# An antibody Fv against an SprT-like domain-containing protein

The target is an SprT-like domain-containing protein from a viral metagenome; its residues are written without a prefix: MKDPDHYYKSFSKKDLSMRKISSQEDYHFLIEKSSRDFSVYEKNKIINCVSNVESVLKNVNEPWFDGVKACKTPWKFGSVSGKLYEGGLPHTRYDVIILPEYAITNYTDAELSKLILHEKIHVYQKMYPKDIDKYIQYHHFYKKIHRNQVNDARANPDLDEWIYSDSNNQSYMALYKTNSSNITDVTFYPNNSHFYEHPYEKMAYDMEKKLTQ

The starting binder is an antibody Fv, with residues marked H: (heavy) or L: (light) and numbered sequentially along each chain: VH: DVQLQESGPSLVKPSQTLSLTCSVTGDSIAGGYWSWIRKFPGNRLEYMGFVAYRGLRAYNPSLKSRISITRDTSKNQYYLDLNSVTTEDTATYYCANADGDYWGQGTLVTVSA VL: DIVLTQSPATLSVTPGNSVSLSCRASQSVGKVLHWYQQKSHESPRLLIKYASTLESGIPSRFSGSGSGTDFTLSINSVETEDFGMYFCQQDLSAIDTFGGGTKLEIK

The two are predicted to dock like this:
């Protein structure tokens, strides 16, 4: 797999160790060993979830988000098993939505639709960065510092490589804990109970709410 | 200093729901993976499932739709619900972090009429 | 699903002797295989992660080896506190599986 979003080429030493690899080249083996094919049942479930997501997104039109354009953007999916590759987390690699096997098999259609919507927002963010600049500006966030200048700042494939701050100069980030052993072992700033580390995540969670009305 | 502690009933009747709580101190459950494991008579261990970061969860297929693992990050607790129990669900139930570094002491749950 | 088969089921040993415990996976788990010890009335205790990495505080007489499908836990010069159950665990799949265990007992 190429690195079209420049994700693993920017890994810090901590990013590598938390993924149990010693080099960027080793990352390819994690992807290959974790990849799986979709069953016919799983493909049908995903198709139904895409339909649900499109029925909601097509009606959303904001200065920073064109729902019709989002639905017309090609839907590409990959699936992985286990917790070795990216902690077993759902994520987006450029224009591909990566779904962990457990989400497909354990979630209801409503739950999986919410997850797929979340990841589709990350596809939109990578495909249409000028629209996202408007979202950042509207919500009074600004790029503060590059992630590589912040000790223990976790790489995240859903995001860009910047640490953002709000109008109160509070920085939004996920930092590896002192004794961390995997990529989920992080503290969220500015508040540990806060569920987003970046305005891109804020946007994805805000859009999830549209599925629940 | 991370500590996990199971709490809940020690006796449950067949067909009822077994509900357990894991209380975590010394670390936040907002990040990480948080698991339930059980040990049957005869020393067999079964991984039941997890709840994790972003509210992600996965369950052992052998438990199918009988199991639910949820969390409350404001209380720093996560929960096990196992529906429609039978005597075959008699086991010692453990909560643990997924890395396996920290385990609760375990709670024996007996399913009996 | 990944099945772990431990052998032997029971291993009797005189303290001071060395032993090896086997774990075989039904399909490759790479190095994502962990070892636990469980003594009577205690919670499982992590000994080795990722086939060969000894956890902090675990005596150096414990060691692990293997990759793919065949894994070994070795105990040099077994001590009386080492008797109990030993389990392997694969953590490659989202739902972990445990081996059936090996009981290490005094001969």

Everything reported here, structures and outcomes alike, was computed by a model, and no binding was measured in the laboratory.

## CDR-H2 and CDR-L3

The first variant put histidine in place of H:Arg54 in CDR-H2 of the starting design, which served as the template. It came out level with the template in the prediction. H:Arg54 had formed a salt bridge with target Glu119, lain against His118 and hydrogen-bonded to the backbone of Pro90. H:His54 gave up those contacts and settled against Phe195 and Tyr205, with a hydrogen bond to Tyr205. The new aromatic and polar contacts probably made up for the lost charge pairing. The template was unchanged.

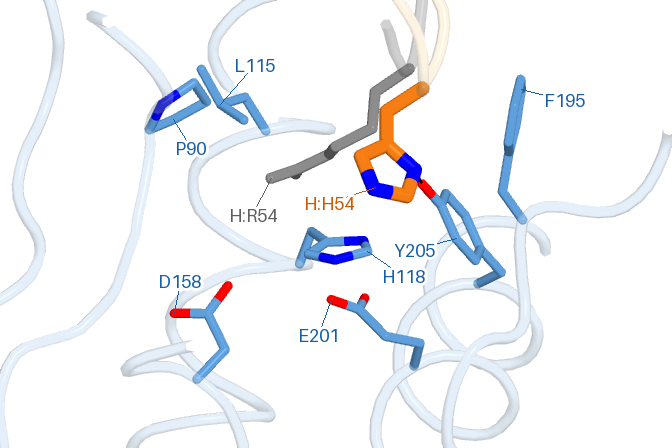
Close-up of histidine in place of H:Arg54, with the old side chain in gray, the new one in orange and target residues Pro90, Leu115, His118, Asp158, Phe195, Glu201 and Tyr205 in blue. The close-ups each come from a single predicted structure, whose polar contacts are dashed; some don't hold up in repeat predictions, and the text doesn't count them.

The next variant carried tryptophan in place of H:Arg54. It came out far behind the template in the prediction. The model did not settle on a reliable placement for this variant, so there were no new contacts to read. Losing the salt bridge to Glu119 cannot be the whole reason, because histidine had lost it too and held level. The greater bulk of tryptophan may have been harder to fit here. Arginine stayed.

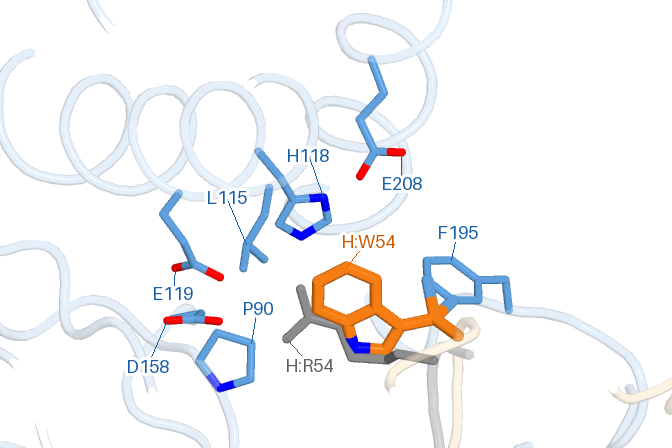
Close-up of tryptophan in place of H:Arg54, with target residues Pro90, Leu115, His118, Glu119, Asp158, Phe195 and Glu208.

On the light chain, aspartate in place of L:Ser93 in CDR-L3 gave a variant that came out level in the prediction. L:Ser93 had only grazed target Gly82 and Lys83, and L:Asp93 did the same. Although the new side chain was acidic and Lys83 is basic, no salt bridge appeared between them. Lys83 was already paired with L:Asp91 and L:Asp96, which may have left little for another acid to add. A backbone hydrogen bond from H:Tyr59 to Asn106 was also lost, at no visible cost. The template kept its serine.

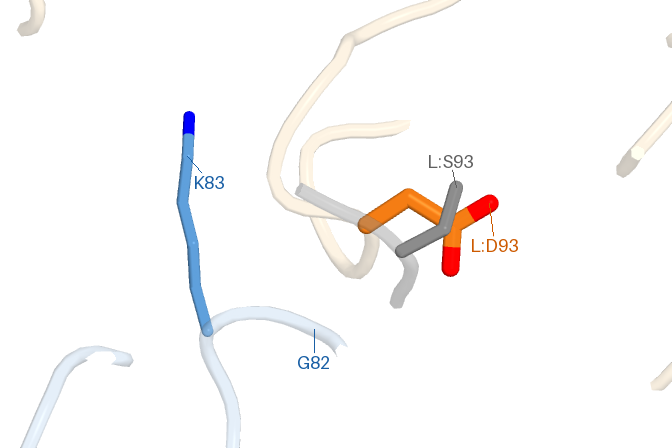
Close-up of aspartate in place of L:Ser93, with target residues Gly82 and Lys83.

Back in CDR-H2, tyrosine in place of H:Arg57 gave a variant that came out ahead of the template in the prediction. H:Arg57 had lain against target Tyr107 and formed a salt bridge with Glu111. H:Tyr57 kept the contact with Tyr107, and it both lay against Glu111 and hydrogen-bonded to it. The backbone hydrogen bond from position 57 to Tyr107 was the same in both. A likely reason is that tyrosine offers an aromatic surface and a polar hydroxyl together. The gain came even though H:Tyr59 lost its backbone hydrogen bond to Asn106. H:Tyr57 was carried forward into the template.

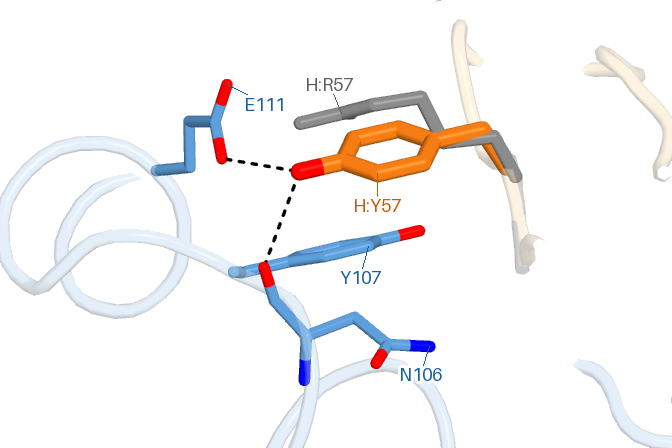
Close-up of tyrosine in place of H:Arg57, with target residues Asn106, Tyr107 and Glu111.

With H:Tyr57 in place, a variant had threonine in place of L:Ser93. The prediction put it level with the template. Threonine is only slightly larger than serine and still polar, and it made the same glancing contact with Gly82 and Lys83. Away from the change, the backbone of H:Ser28 gained a hydrogen bond to Asn192, which did not shift the outcome. Serine was retained.

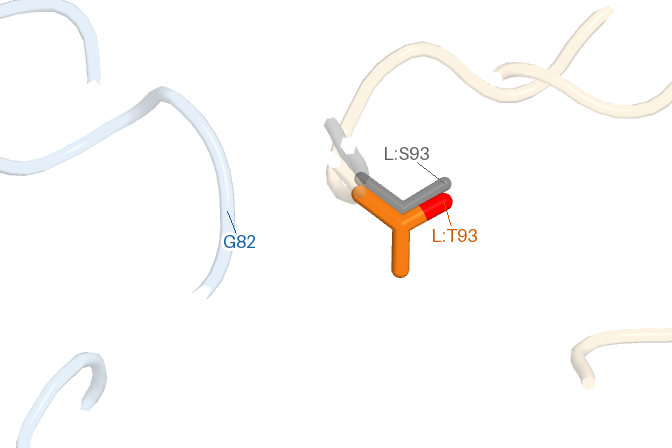
Close-up of threonine in place of L:Ser93, with target residue Gly82.

## CDR-H1 and CDR-L3

In CDR-H1, arginine in place of H:Ser28 produced a variant that came out level in the prediction. H:Ser28 had touched target Asn192 and hydrogen-bonded to it. H:Arg28 lost that hydrogen bond but spread over Asn192 and Ser193. Several contacts elsewhere also went: the backbone pairing of H:Gly32 with Thr184, the contact of H:Tyr53 with Phe188, and the hydrogen bond from H:Arg54 to the backbone of Pro90. The contacts do not show why so many losses cost nothing. The template was not altered.

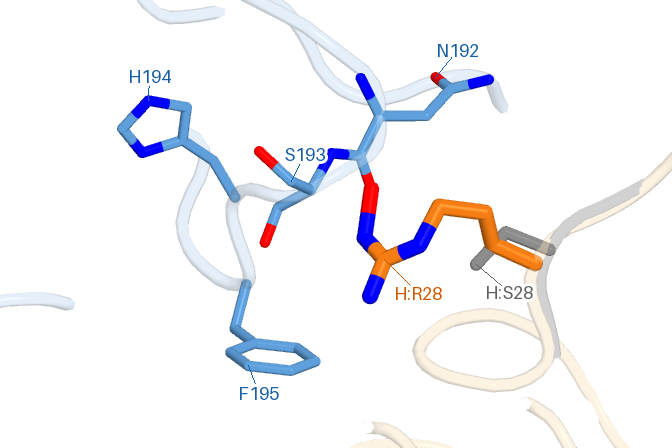
Close-up of arginine in place of H:Ser28, with target residues Asn192, Ser193, His194 and Phe195.

Another variant had glutamate in place of L:Ser93. It, too, was predicted to be no better and no worse than the template. L:Glu93 brushed Gly82 and Lys83 just as serine had, and no salt bridge with Lys83 was seen. As with aspartate, a negative charge at this position found no firm partner, so a level result is unsurprising. Serine remained.

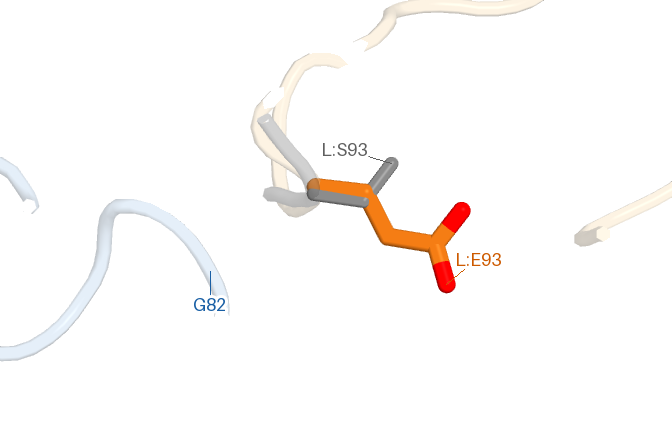
Close-up of glutamate in place of L:Ser93, with target residue Gly82.

Serine in place of H:Gly31 in CDR-H1 gave a variant that came out about even with the template in the prediction. H:Gly31 had made only slight contact with target Thr184 and Phe188. H:Ser31 hydrogen-bonded to the backbone of Thr184 and Val186 and rested against Val186 and Phe188. In exchange, H:Ser28 lost its contact with Asn192. The contacts at position 31 clearly grew, yet they do not explain why the prediction failed to improve. Glycine was kept.

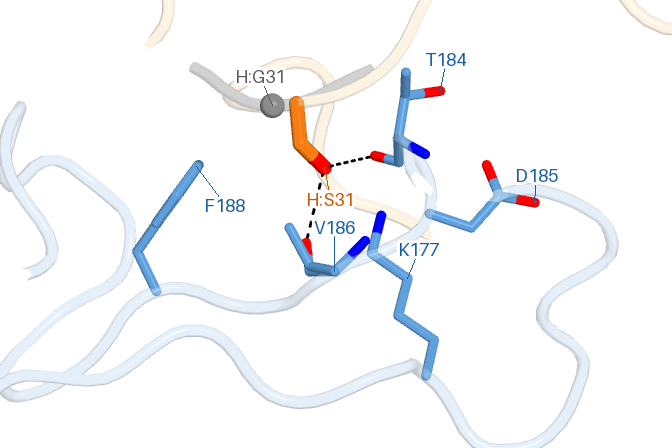
Close-up of serine in place of H:Gly31, with target residues Lys177, Thr184, Asp185, Val186 and Phe188.

Next door, arginine in place of H:Gly32 made a variant that also came out level in the prediction. H:Gly32 had shared a backbone-to-backbone hydrogen bond with target Thr184, and that was lost. H:Arg32 formed a salt bridge with Asp185 but sat near Lys177, which carries the same positive charge. The attraction and the repulsion may have roughly offset each other. H:Arg54 also lost its hydrogen bond to the backbone of Pro90. The glycine stayed in the template.

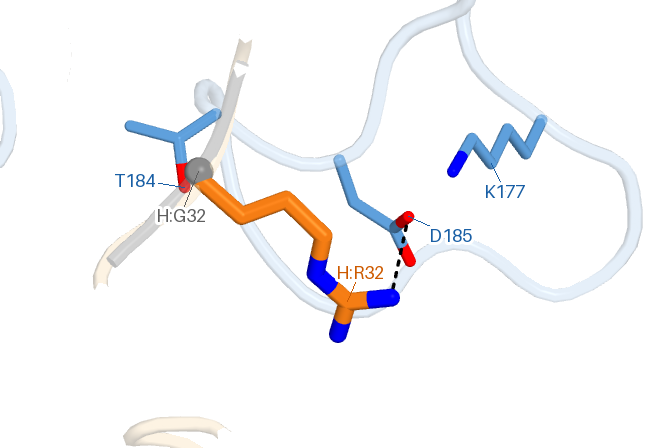
Close-up of arginine in place of H:Gly32, with target residues Lys177, Thr184 and Asp185.

## CDR-L2, CDR-H2 and CDR-L1

In CDR-L2, asparagine in place of L:Tyr50 gave a variant that tied with the template in the prediction. L:Tyr50 had lain against target Lys20, whereas the smaller L:Asn50 made only light contact with Lys20 and Ser181. Other residues shifted: H:Asp27 gained a hydrogen bond to Asn192, H:Asp99 came against Asp185, and L:Lys49 came against Ser181, while H:Gly32 lost its backbone pairing with Thr184. These mixed changes give no clear reason for the result. Tyrosine was left in place.

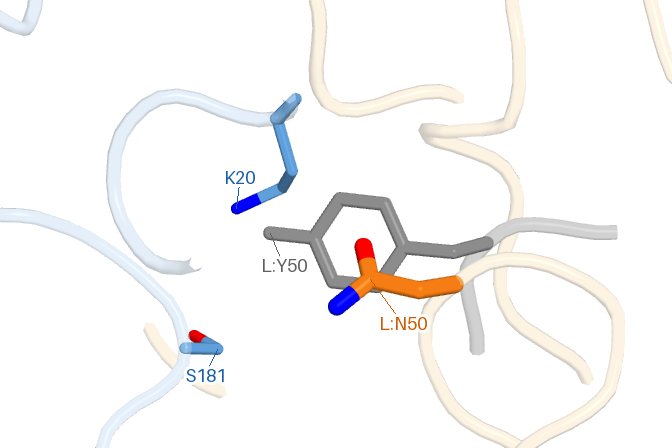
Close-up of asparagine in place of L:Tyr50, with target residues Lys20 and Ser181.

Leucine in place of H:Phe50 in CDR-H2 yielded a variant that was again level in the prediction. In the template, H:Phe50 touched target Tyr102 only lightly, and H:Leu50 made no lasting contact with the target. Since so little was there to lose, swapping one hydrophobic side chain for a smaller one probably mattered little. Phenylalanine was retained.

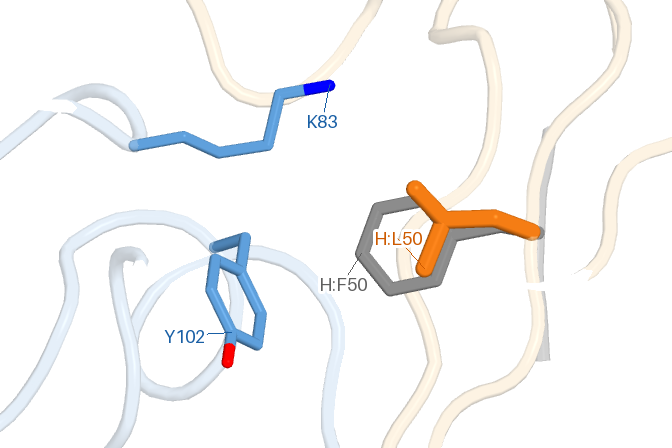
Close-up of leucine in place of H:Phe50, with target residues Lys83 and Tyr102.

In CDR-L1, leucine in place of L:Gly30 gave a variant that came out ahead of the template in the prediction. L:Gly30 has no side chain beyond hydrogen and had made no lasting contact with the target. L:Leu30 lay against target Leu84. A new contact between two hydrophobic side chains is the likely reason, and no other contact was seen to change. L:Leu30 joined H:Tyr57 in the template.

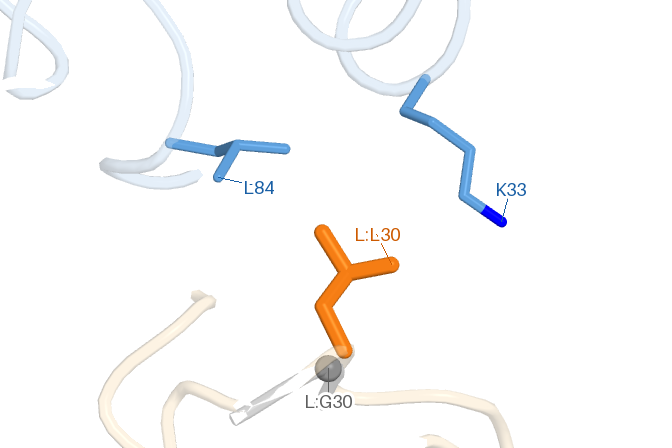
Close-up of leucine in place of L:Gly30, with target residues Lys33 and Leu84.

## CDR-H2 and CDR-L2

On this updated template, arginine in place of H:Tyr57 restored the starting residue at that position. The variant came out behind in the prediction. H:Arg57 regained a salt bridge with target Glu111 and still lay against Tyr107, but it lost tyrosine's hydrogen bond to Glu111 and its packing there. H:Arg54 gained a hydrogen bond to His118, which did not rescue the variant. The charge pairing alone appears to have been worth less than tyrosine's combined contacts. H:Tyr57 stayed.

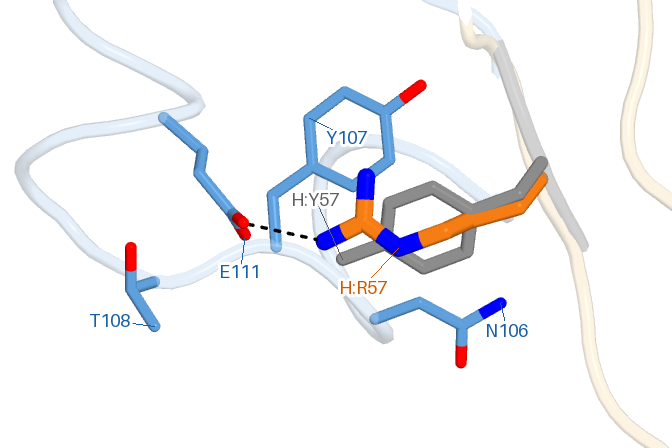
Close-up of arginine in place of H:Tyr57, with target residues Asn106, Tyr107, Thr108 and Glu111.

Tyrosine in place of H:Leu56 gave a variant that the prediction placed level with the template. H:Leu56 had rested against target Pro90, and the larger H:Tyr56 reached Leu89, Pro90 and Leu115. Around it, H:Tyr53 lost its contact with Leu89, and H:Arg54 exchanged its salt bridge with Glu119 for a hydrogen bond to Tyr205. The wider contact at position 56 was probably offset by these neighboring losses. Leucine was kept.

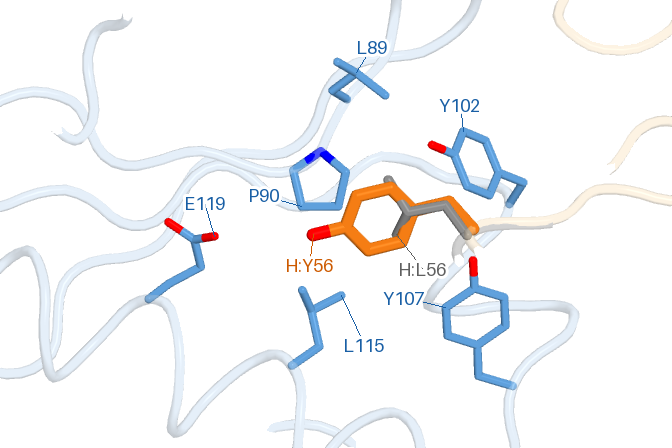
Close-up of tyrosine in place of H:Leu56, with target residues Leu89, Pro90, Tyr102, Tyr107, Leu115 and Glu119.

In CDR-L2, glutamate in place of L:Tyr50 made a variant that was neither ahead nor behind in the prediction. L:Tyr50 had lain against target Lys20; L:Glu50 did so as well and added a salt bridge with it. Opposite charges suit each other, but here the pairing brought no predicted gain, perhaps because it replaced tyrosine's larger surface. The template kept its tyrosine.

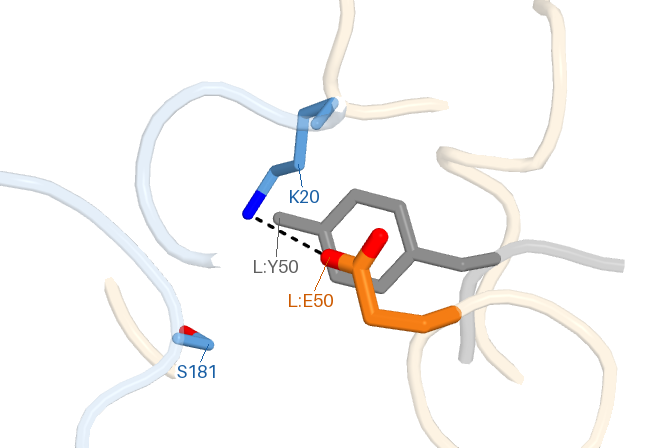
Close-up of glutamate in place of L:Tyr50, with target residues Lys20 and Ser181.

Valine in place of H:Tyr57 gave a variant that came out behind the template in the prediction. H:Val57 kept the backbone hydrogen bond to target Tyr107 and still touched that residue, but every contact with Glu111 was gone. Valine is smaller than tyrosine and has no polar group to offer the glutamate, which probably accounts for the drop. H:Ala30 gained a contact with Phe188 that did not compensate. Tyrosine held its place.

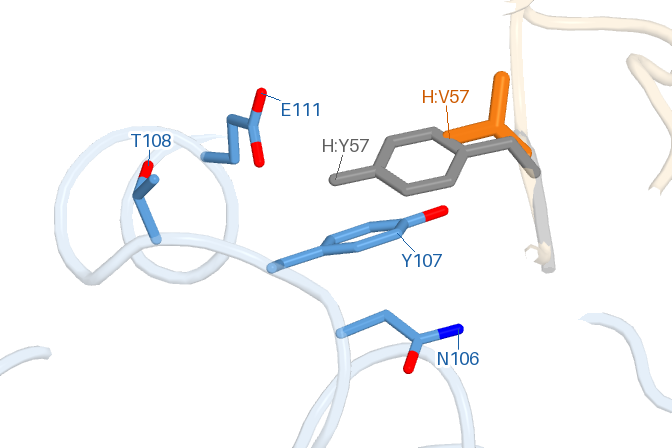
Close-up of valine in place of H:Tyr57, with target residues Asn106, Tyr107, Thr108 and Glu111.

Leucine in place of H:Ala52 in CDR-H2 produced a variant that came out far ahead of the template in the prediction. H:Ala52 had made no lasting contact with the target, while H:Leu52 lay against target Leu89 and Thr184. Its larger hydrophobic side chain, meeting Leu89 in particular, is a likely part of the reason. Nearby, H:Tyr53 gained a hydrogen bond to Arg154, and H:Asp99 exchanged a hydrogen bond to Asn182 for one to the backbone of Ser181. H:Leu52 entered the template.

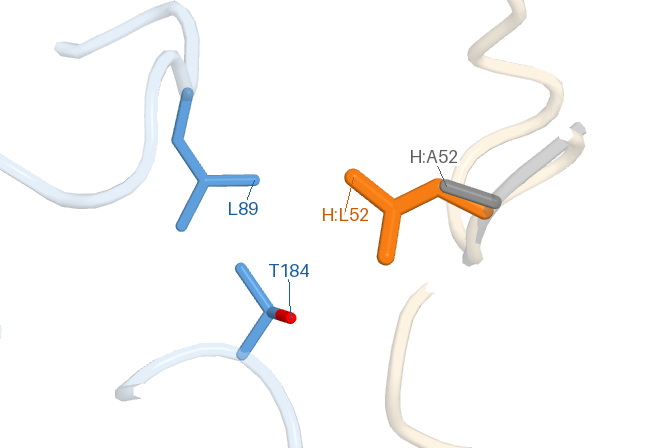
Close-up of leucine in place of H:Ala52, with target residues Leu89 and Thr184.

## The complete interface

The best design overall was the starting Fv with H:Tyr57, L:Leu30 and H:Leu52. It came out far ahead of the starting design in the prediction, and its modelled interface was a confident one.

The final design: VH: DVQLQESGPSLVKPSQTLSLTCSVTGDSIAGGYWSWIRKFPGNRLEYMGFVLYRGLYAYNPSLKSRISITRDTSKNQYYLDLNSVTTEDTATYYCANADGDYWGQGTLVTVSA VL: DIVLTQSPATLSVTPGNSVSLSCRASQSVLKVLHWYQQKSHESPRLLIKYASTLESGIPSRFSGSGSGTDFTLSINSVETEDFGMYFCQQDLSAIDTFGGGTKLEIK

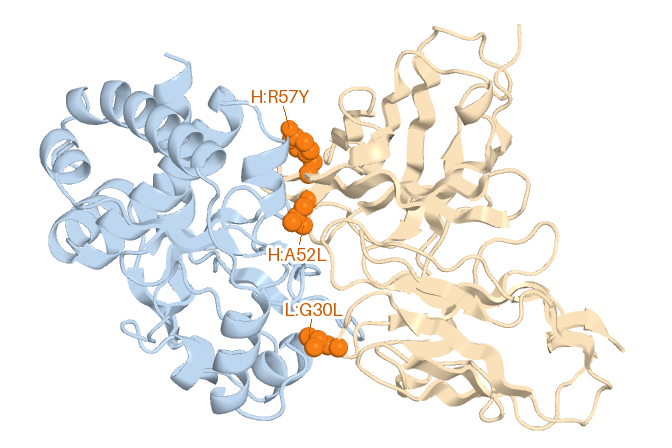
The whole final complex, with the target in pale blue, the binder in pale orange and the side chains that differ from the starting design as orange spheres.

## What this target wants from a binder

The predictions favored hydrophobic side chains where the binder faced Leu84 and Leu89 with little to offer. Leucine at L:30 and at H:52 filled those places, the second with the larger effect. No other residue was tried at either position, so the preference for leucine itself is unproven.

At H:57, beside Tyr107 and Glu111, they favored tyrosine, which joins an aromatic surface to a polar group. Arginine and valine both fell behind it, so neither charge alone nor a small hydrophobic side chain is advisable there. At H:54, arginine and histidine were equally acceptable, but tryptophan is best avoided.

The final model also relied on residues that were never varied. L:Asp91 and L:Asp96 paired with Lys83, H:Asp27 paired with Lys177, and H:Tyr33 reached Lys83, Thr184 and the backbone of Gly87. Keeping acids opposite those lysines is sensible, though untested here.

Other positions were tolerant of the changes tried: H:28, H:31, H:32, H:50, H:56, L:50 and L:93. Several of those changes added a salt bridge, a hydrogen bond or a broader contact without any predicted gain. A new contact is therefore not enough by itself, and it is worth checking what neighboring residues give up in return.